The target is large ribosomal subunit protein bL21 from Cutibacterium acnes. The site is a surface of β-strands and adjoining loops, where hydrophobic side chains lie among charged ones. The binder is an antibody Fv, and its VH and VL chains are each numbered sequentially, not by an antibody scheme. All structures and outcomes here are computed, and none comes from measurement.

Target sequence: MYAIVRSGGRQHKVAVGDVVEIDKVADEAGSSIELTPLLVVDGESVTSDKDVLGKVKVTAEVLGETKGPKIRILKYKNKTGYKKRQGHRQKYTQVKVTGIEG

Starting design: VH: EVQLVESGGGLVQPGRSLRLSCTASGFTFSDYRMDWVRQAPGKGLEWVAEILTKSEGGHTEYAESVKGRFTISRDDSKSIVYLQMNSLRTEDTALYYCTRISIYLTSSSASLFMDVWGKGTTVTVSS VL: DIQMTQSPSSVSASVGDRVTITCRASQSIHSFLNWYQQKPGKAPKLLIYKADILESGVPSRFSGSGSGTDFTLTISSLQPEDFASYFCQQDLTRPYTFGGGTKVEME

The two are predicted to dock like this:
Amino acid sequence: MYAIVRSGGRQHKVAVGDVVEIDKVADEAGSSIELTPLLVVDGESVTSDKDVLGKVKVTAEVLGETKGPKIRILKYKNKTGYKKRQGHRQKYTQVKVTGIEG
Amino acid sequence: EVQLVESGGGLVQPGRSLRLSCTASGFTFSDYRMDWVRQAPGKGLEWVAEILTKSEGGHTEYAESVKGRFTISRDDSKSIVYLQMNSLRTEDTALYYCTRISIYLTSSSASLFMDVWGKGTTVTVSS
Amino acid sequence: DIQMTQSPSSVSASVGDRVTITCRASQSIHSFLNWYQQKPGKAPKLLIYKADILESGVPSRFSGSGSGTDFTLTISSLQPEDFASYFCQQDLTRPYTFGGGTKVEME
């Protein structure tokens, strides 16, 4: 069984044991969280029905925080036309999928 | 009772192809992920490829060193996992092991380990 | 990729000795570490998974410990059949990387 899950505008295809980066959550390393499935596949069976998906649990262990690639944010100051590049790294939580259960 | 038996190794020239087979017995093959691990002469172990079960979508993963050249596949009706090795290089020379993956699950953890190994089949790539 | 560094690369020991082998990961792997034994001319055999759980049939003289980046395998009283190479392997994420191995040989 595998699922497609959404976090932070990204979709992830996951099976048990997969490590994925999701948008940062407050949960501590070692804790279990649920991910929201968009689609579940079990062999030839494909489920995208919202009512059926609402009964599916995708569980994952929180491993810790990671940072994404550094991106540049372009800023202007009103009175000078000044360009400023600001470094930013989106923070993520690394999780390992522990179960996909209906 | 639980056995993995690899075959198809041999001596080949660089740039050629080989297909390895691993025949499984004594367990329900379709329930297990299968991996290939190789060991160059006198060296350590290197993970090569993995294929998930059909129920997991049959997804494949590869070491960067073999990506694009090697293809792992499985035939559940015959209980066989294959490794198609194309564009072979001298650094592919190794003993190739077939492995079975077991998963240890708790409510908060999923550990994966290679609990059954075959005896391996030797691939020698030499001009 | 997560690099696994084992030390020592070899150790000379006598039957009855306590042997300790270390494995260090280049980043935290929590407890996602396995240990394998490989005797000359043989396939590896699983000893320990999840850092400290003995596989069925493995003698209790073997133990594992550690978390994060630093792990140990201990043989409390070396037996003649324990002269072999030992490998750690992380299963946190692909590629599943192995340590370089530690050869335990007769003094």

Binder residues carry the label VH or VL, and unlabelled residues belong to the target. At the start, VH Arg33 hydrogen-bonds to the backbone of Val16, VH Ser55 pairs its backbone with those of Met1 and Gly43, and VH His59 rests against Tyr2 and Lys13. VH Ala110 contacts Lys96 and Thr98. The light chain gathers around Val19, Leu63 and Lys96, with salt bridges from VL Asp91 to Lys96 and from VL Arg94 to Asp18. Each design is built from, and compared with, the best so far, called the working design.

## Design 1: VH 56 and VL 92

VH E56F/VL L92W is computed to be unfavorable. Beforehand, VH Glu56 in CDR-H2 grazes Met1, Tyr2 and Ala15, while VL Leu92 in CDR-L3 lies against Leu63. With both aromatic rings present, the Fv cannot be placed reliably. Crowding is possible, but this pair does not reveal which edit is responsible. Neither is kept.

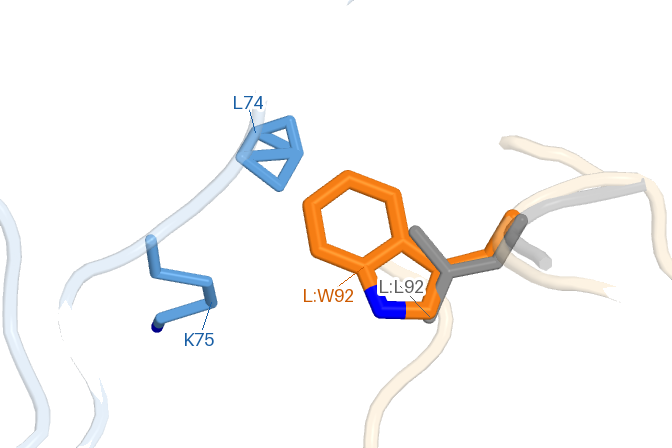
VL L92W near target Leu74 and Lys75, with the old binder laid onto the new pose, the old side chain gray, the new one orange and target residues blue. In every panel, a dashed line is a polar contact in that particular model; some don't hold up in repeat predictions, and the text doesn't count them.

## Design 2: VL 93

VL T93Y is computed to be neutral. In CDR-L3, the tyrosine preserves threonine's contact with Val19 and reaches Gln94 for packing and a hydrogen bond. CDR-H2 also gains contacts, but VL His30 loses its bond to the Leu63 backbone and VL Asp91 its salt bridge. Gains and losses may cancel, and the starting design stays.

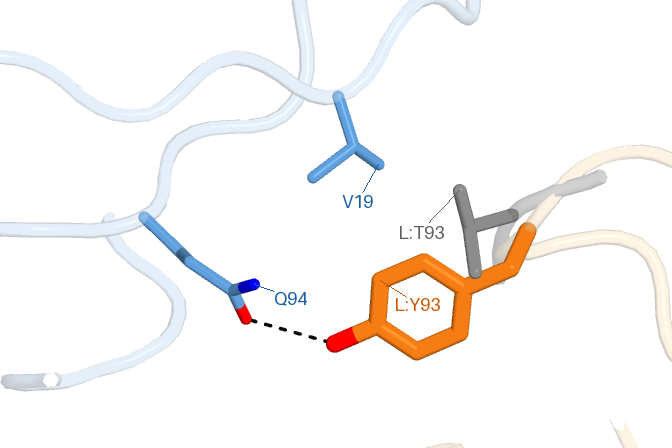
VL T93Y with target Val19 and Gln94.

## Design 3: VH 105

With VH L105K, the modelled interface improves slightly. The CDR-H3 leucine only skims Val16 and Thr98, whereas lysine settles against Val16. Lysine carries its charge at the end of a flexible hydrocarbon stem, which may reach the valine more easily than a branched leucine does. This becomes the working design.

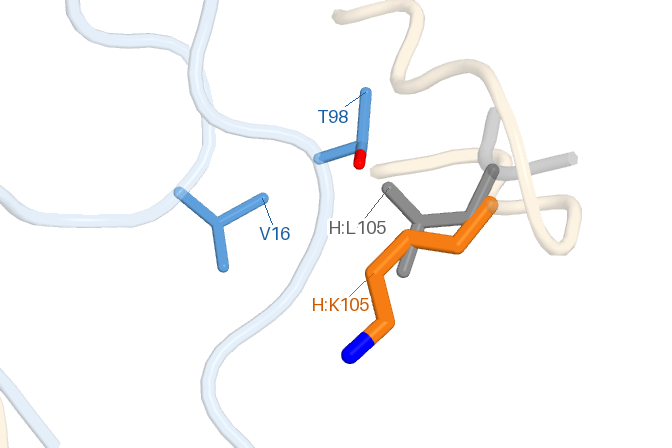
VH L105K with target Val16 and Thr98.

## Design 4: VL 32

The predicted effect of VL F32W is probably negative. Phenylalanine in CDR-L1 leans on Lys96. Tryptophan does too, while also covering Glu61 and Thr98 and hydrogen-bonding to Glu61. Other gains include a salt bridge from VH Lys105 to Glu101, but VL Asp91 loses its salt bridge and VH His59 its packing against Tyr2 and Lys13. The larger ring may gain locally at the expense of the fit elsewhere. The edit is dropped.

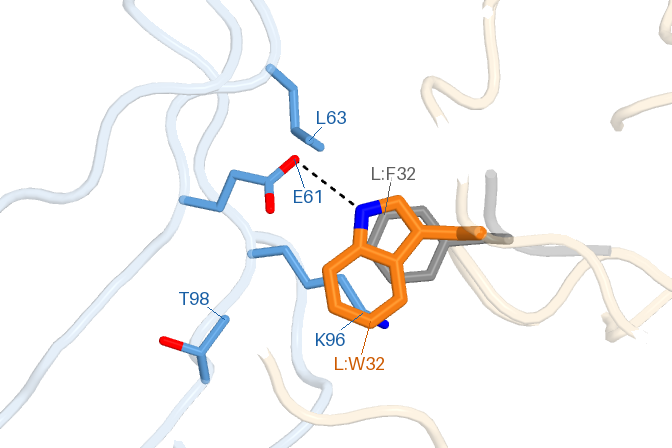
VL F32W with target Glu61, Leu63, Lys96 and Thr98.

## Design 5: VH 56

VH E56F alone is expected to give a much weaker binder. Glutamate sits lightly beside Met1, Tyr2 and Ala15, yet phenylalanine leaves no dependable model of the complex. The position may need a charge or lack room for a ring. This rejected edit could account for Design 1 without any contribution from VL L92W.

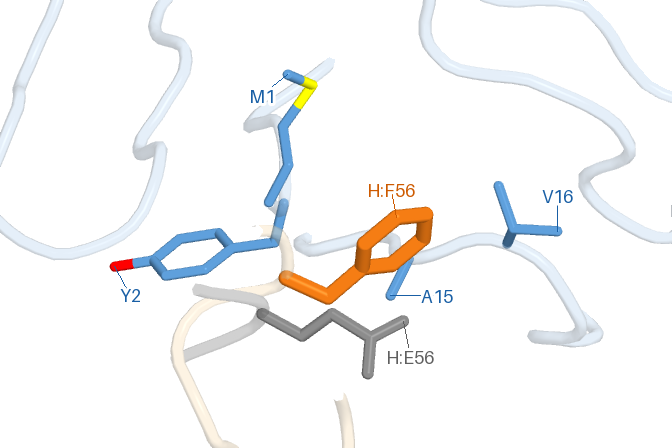
VH E56F with target Met1, Tyr2, Ala15 and Val16.

## Design 6: VH 31

VH D31K has essentially no predicted effect. Neither side chain at this CDR-H1 position holds a steady contact with the target, which probably explains why reversing the charge matters so little. Elsewhere, VL Phe32 picks up Leu63 as VL Leu92 lets go of Leu63 and Lys96. Aspartate stays.

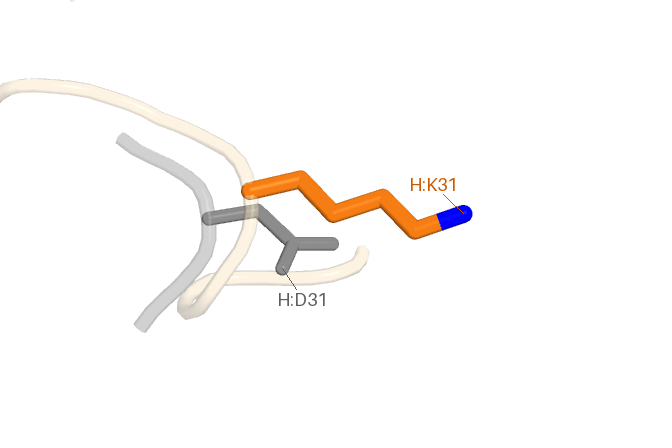
VH D31K, with no target residue close enough to be drawn.

## Design 7: VH 33 and VL 32

With VH R33W/VL F32Y, the modelled interface deteriorates sharply. In the working design, VH Arg33 of CDR-H1 bonds to the Val16 backbone and VL Phe32 lies on Lys96. After the edits, the binding geometry is uncertain. Tryptophan lacks arginine's flexible reach and may forfeit the backbone bond, although this design cannot separate the two edits. The pair is discarded.

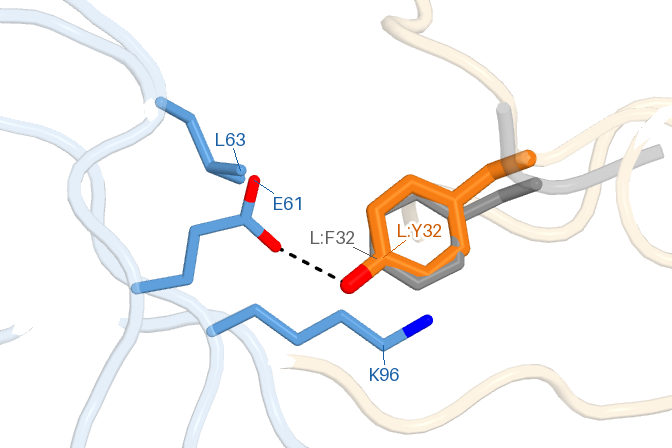
VL F32Y with target Glu61, Leu63 and Lys96.

## Design 8: VH 52 and VL 92

VH L52V/VL L92E is computed to be strongly unfavorable. VH Leu52 in CDR-H2 only brushes Ala15, while VL Leu92 packs against Leu63 and bonds to Lys96 through its backbone. The edited Fv finds no convincing placement. A carboxylate beside hydrophobic Leu63 could be costly, but the shorter valine could also disturb CDR-H2. Both leucines stay.

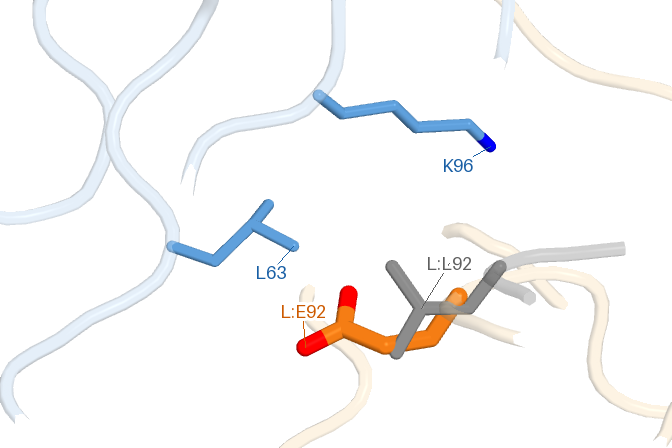
VL L92E with target Leu63 and Lys96.

## Design 9: VH 108 and VL 32

VH S108N/VL F32W is expected to bind about as well as the working design. In CDR-H3, serine skims Ser32, Glu61 and Thr98, and asparagine only Thr98. Tryptophan again adds Glu61 and Thr98 to its Lys96 contact, and VL Asp91 again loses its salt bridge. This time VL Lys50 forms a salt bridge with Glu61, and VH His59 loses Tyr2 but keeps Lys13, which may explain the milder result than in Design 4. Neither edit is adopted.

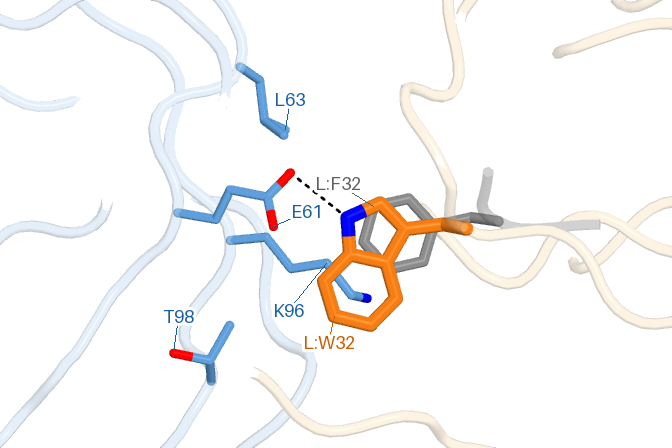
VL F32W with target Glu61, Leu63, Lys96 and Thr98.

## Design 10: VH 109

The predicted effect of VH S109N is strongly negative. This CDR-H3 serine makes only glancing contact with Glu61 and Thr98, yet with asparagine the complex cannot be modelled with confidence. The contacts do not explain so large a loss. Serine is retained.

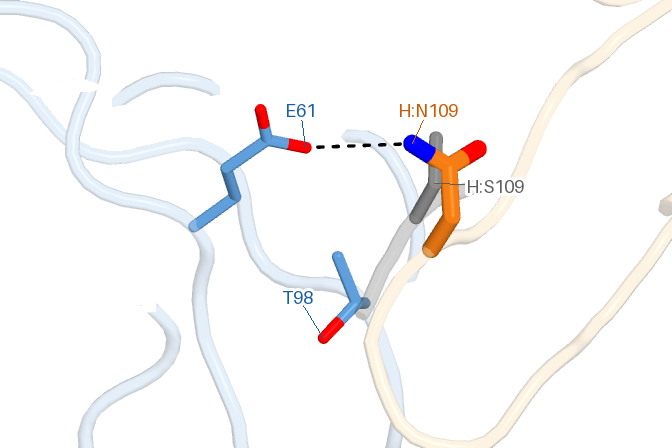
VH S109N with target Glu61 and Thr98.

## Design 11: VH 55 and VH 57

VH S55Y/G57Y is expected to be a far weaker binder. Before the edits, VH Ser55 forms backbone bonds with Met1 and Gly43, and VH Gly57 just reaches Tyr2. Afterward, no trustworthy arrangement emerges. Glycine permits backbone angles that other residues resist, so its loss, or the bulk of two rings, may distort CDR-H2. Neither edit can be singled out, and both are dropped.

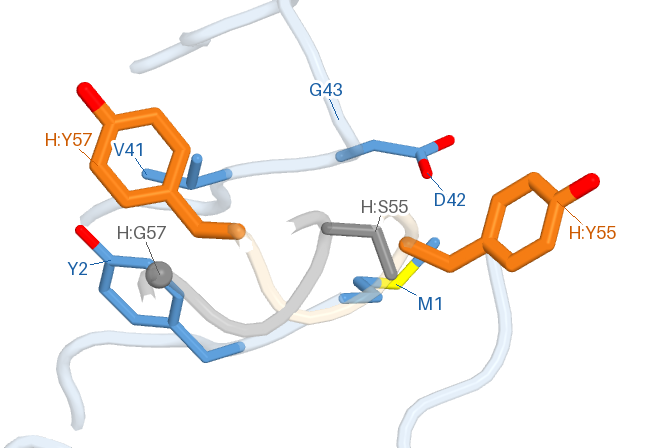
VH S55Y/G57Y with target Met1, Tyr2, Val41, Asp42 and Gly43.

## Design 12: VH 105 and VH 107

VH K105R/S107G leaves the modelled interface about as good as before. Arginine rests on Val16 as lysine does, suggesting that either long, basic side chain can serve. Glycine, like the serine it replaces, stays at the fringe of Ser32 and Thr98. The working design is unchanged.

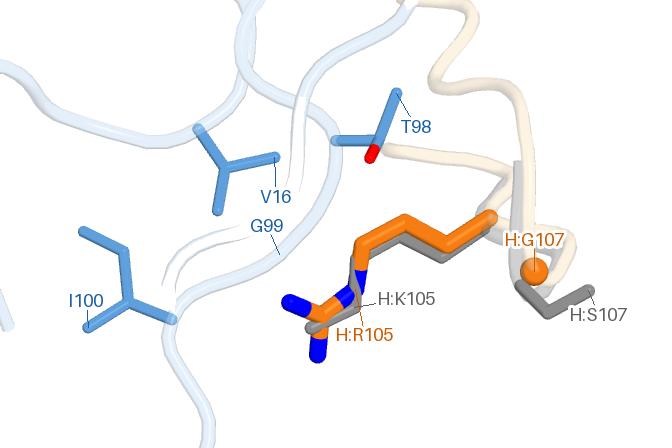
VH K105R/S107G with target Val16, Thr98, Gly99 and Ile100.

## Design 13: VH 108

VH S108G is computed to make little difference. Serine and glycine both lie loosely beside Ser32, Glu61 and Thr98, so the hydroxyl appears dispensable. Added CDR-H2 contacts with Met1 and Asp42 bring no net benefit, and the edit is set aside.

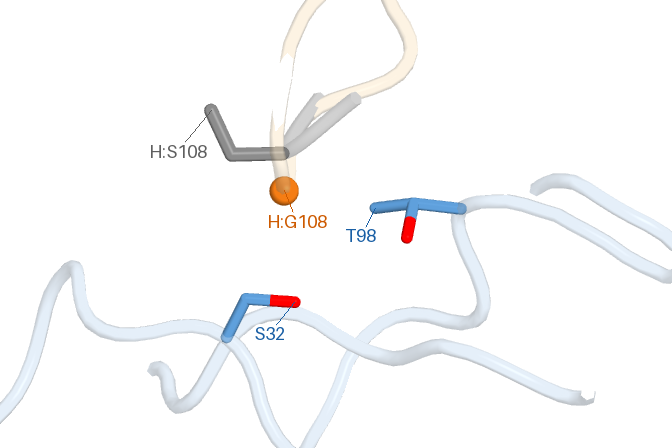
VH S108G with target Ser32 and Thr98.

## Design 14: VH 55

VH S55H is computed to be favorable. Histidine preserves serine's backbone pairing with Met1 and Gly43 and adds a hydrogen bond to Asp42. Its imidazole reaches farther than a serine hydroxyl and can donate to a carboxylate, a likely source of the gain. The edit joins VH L105K in the working design.

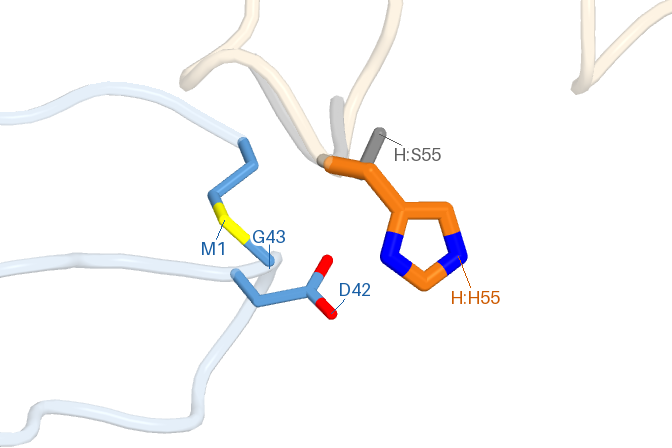
VH S55H with target Met1, Asp42 and Gly43.

## Design 15: VH 59

With VH H59V, the modelled interface probably deteriorates. This CDR-H2 histidine packs against Tyr2 and Lys13 and hydrogen-bonds to the lysine, whereas valine scarcely reaches Lys13. VH Ile103 also loses its packing on Val16, and VH Ser109 its bond to Glu61. Valine seems too short and has no polar group to offer, so histidine stays.

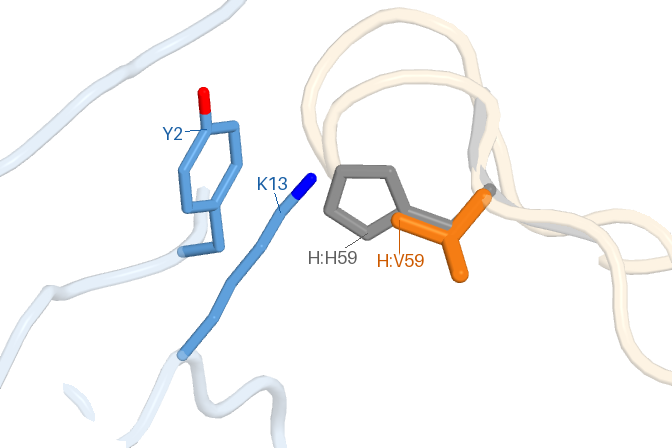
VH H59V with target Tyr2 and Lys13.

## Design 16: VL 32 and VL 93

VL F32Y/T93Q is expected to be a much stronger binder. Tyrosine keeps phenylalanine's contact with Lys96 and adds packing and a hydrogen bond to Glu61, which also gains a bond from VL His30. Glutamine lies against Val19, as threonine does. The gain comes despite losing the VL Asp91 salt bridge, the VH Ile103 contact with Val16 and the VH Ser109 bond to Glu61.

Tyrosine offers a hydrogen-bond donor with less bulk than tryptophan, a plausible advantage, although neither edit is tested alone. Its presence here also points to VH R33W as the likelier problem in Design 7. Both VL edits enter the working design.

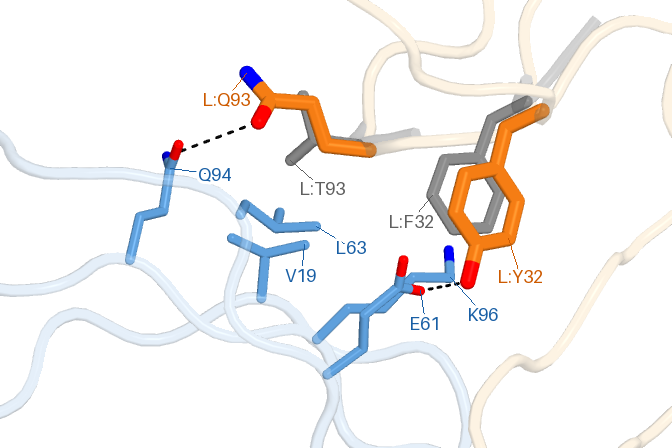
VL F32Y/T93Q with target Val19, Glu61, Leu63, Gln94 and Lys96.

## Design 17: VH 54

The predicted effect of VH K54T is negligible. Lysine in CDR-H2 grazes Gly43 and Glu44, and threonine only Gly43. With no steady salt bridge to Glu44 in the working design, removing the charge apparently costs little. The edit is not carried forward.

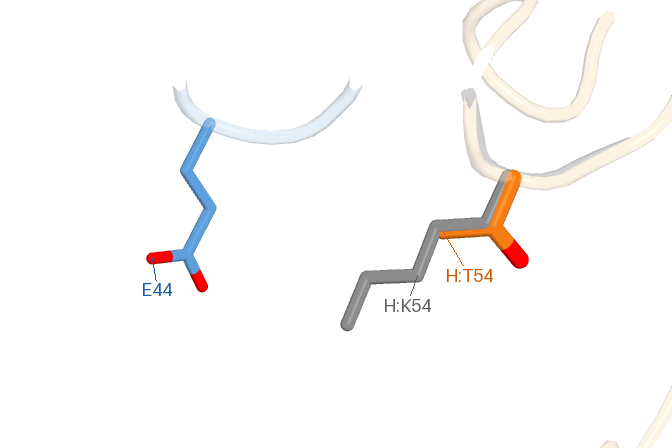
VH K54T with target Glu44.

## Design 18: VH 109

VH S109Y is computed to be neutral. Tyrosine, like serine, only brushes Glu61 and Thr98. New polar contacts elsewhere, from VH Lys54 to Glu44, VH His59 to Lys13 and VH Ser107 to Ser32, yield no overall gain. Tolerance of this large ring argues against size alone as the problem with asparagine in Design 10, though the working design has since changed. Serine stays.

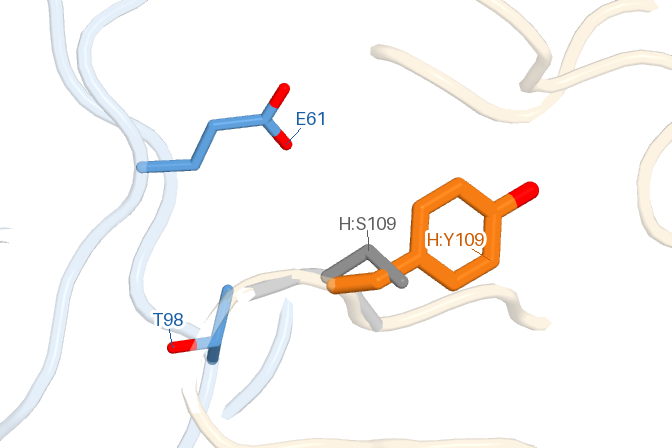
VH S109Y with target Glu61 and Thr98.

## Design 19: VL 93

With VL Q93V, the expected binding is about the same. Valine packs against Val19 just as glutamine does, so the amide seems unnecessary. This suggests that VL F32Y supplies most of the gain in Design 16. Glutamine is kept.

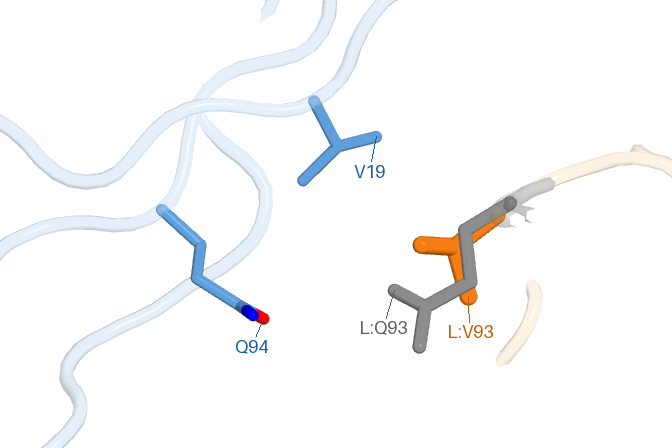
VL Q93V with target Val19 and Gln94.

## What the target asks of a binder

The best design overall is Design 16, carrying VH S55H/L105K and VL F32Y/T93Q. Its interface is modelled with confidence, and it is expected to be a much stronger binder than the starting Fv.

Final design: VH: EVQLVESGGGLVQPGRSLRLSCTASGFTFSDYRMDWVRQAPGKGLEWVAEILTKHEGGHTEYAESVKGRFTISRDDSKSIVYLQMNSLRTEDTALYYCTRISIYKTSSSASLFMDVWGKGTTVTVSS VL: DIQMTQSPSSVSASVGDRVTITCRASQSIHSYLNWYQQKPGKAPKLLIYKADILESGVPSRFSGSGSGTDFTLTISSLQPEDFASYFCQQDLQRPYTFGGGTKVEME

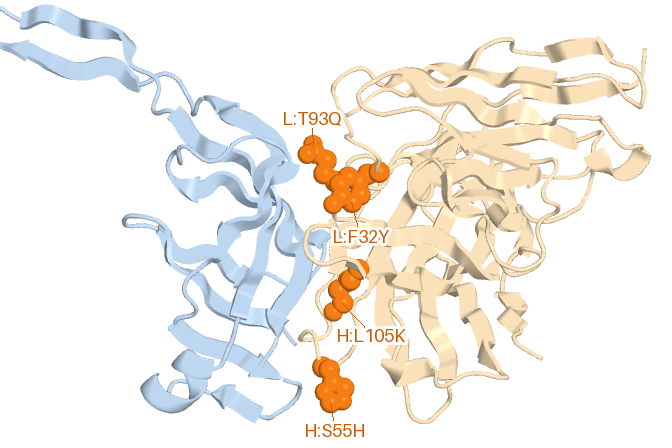
The whole final complex, with the target pale blue, the binder pale orange and side chains that differ from the start shown as orange spheres.

On the light chain, the predictions favor an aromatic residue at VL 32 that lies on Lys96 and hydrogen-bonds to Glu61. Tyrosine suits this role, whereas tryptophan makes more contacts for no net benefit. Around it, VL His30 and VL Leu92 cover Leu63, the backbones of VL Asp91 and VL Leu92 hold Lys96, and VL Arg94 pairs with Asp18. VL 93 accepts varied side chains that reach Val19.

On the heavy chain, they favor histidine at VH 55, bonding to Asp42 while preserving the backbone pairing, and probably histidine at VH 59 against Tyr2 and Lys13. A long, basic residue at VH 105 gives a slight advantage, lying on Val16 and, in the final model, pairing with Glu101. VH Arg33 on the Val16 backbone and VH Ala110 on Thr98 complete the interface. The edits tried at VH 31, 54, 107 and 108 offer no predicted gain.

The predictions argue against VH E56F and VH S109N, which show that a position with little contact can still be sensitive. They also disfavor the pairs containing tryptophan at VH 33, glutamate at VL 92, or tyrosines at VH 55 and 57, though individual blame is uncertain. Overall, they favor modest extensions that preserve existing packing and backbone bonds while bringing a hydrogen-bond donor to one of the target's acidic side chains.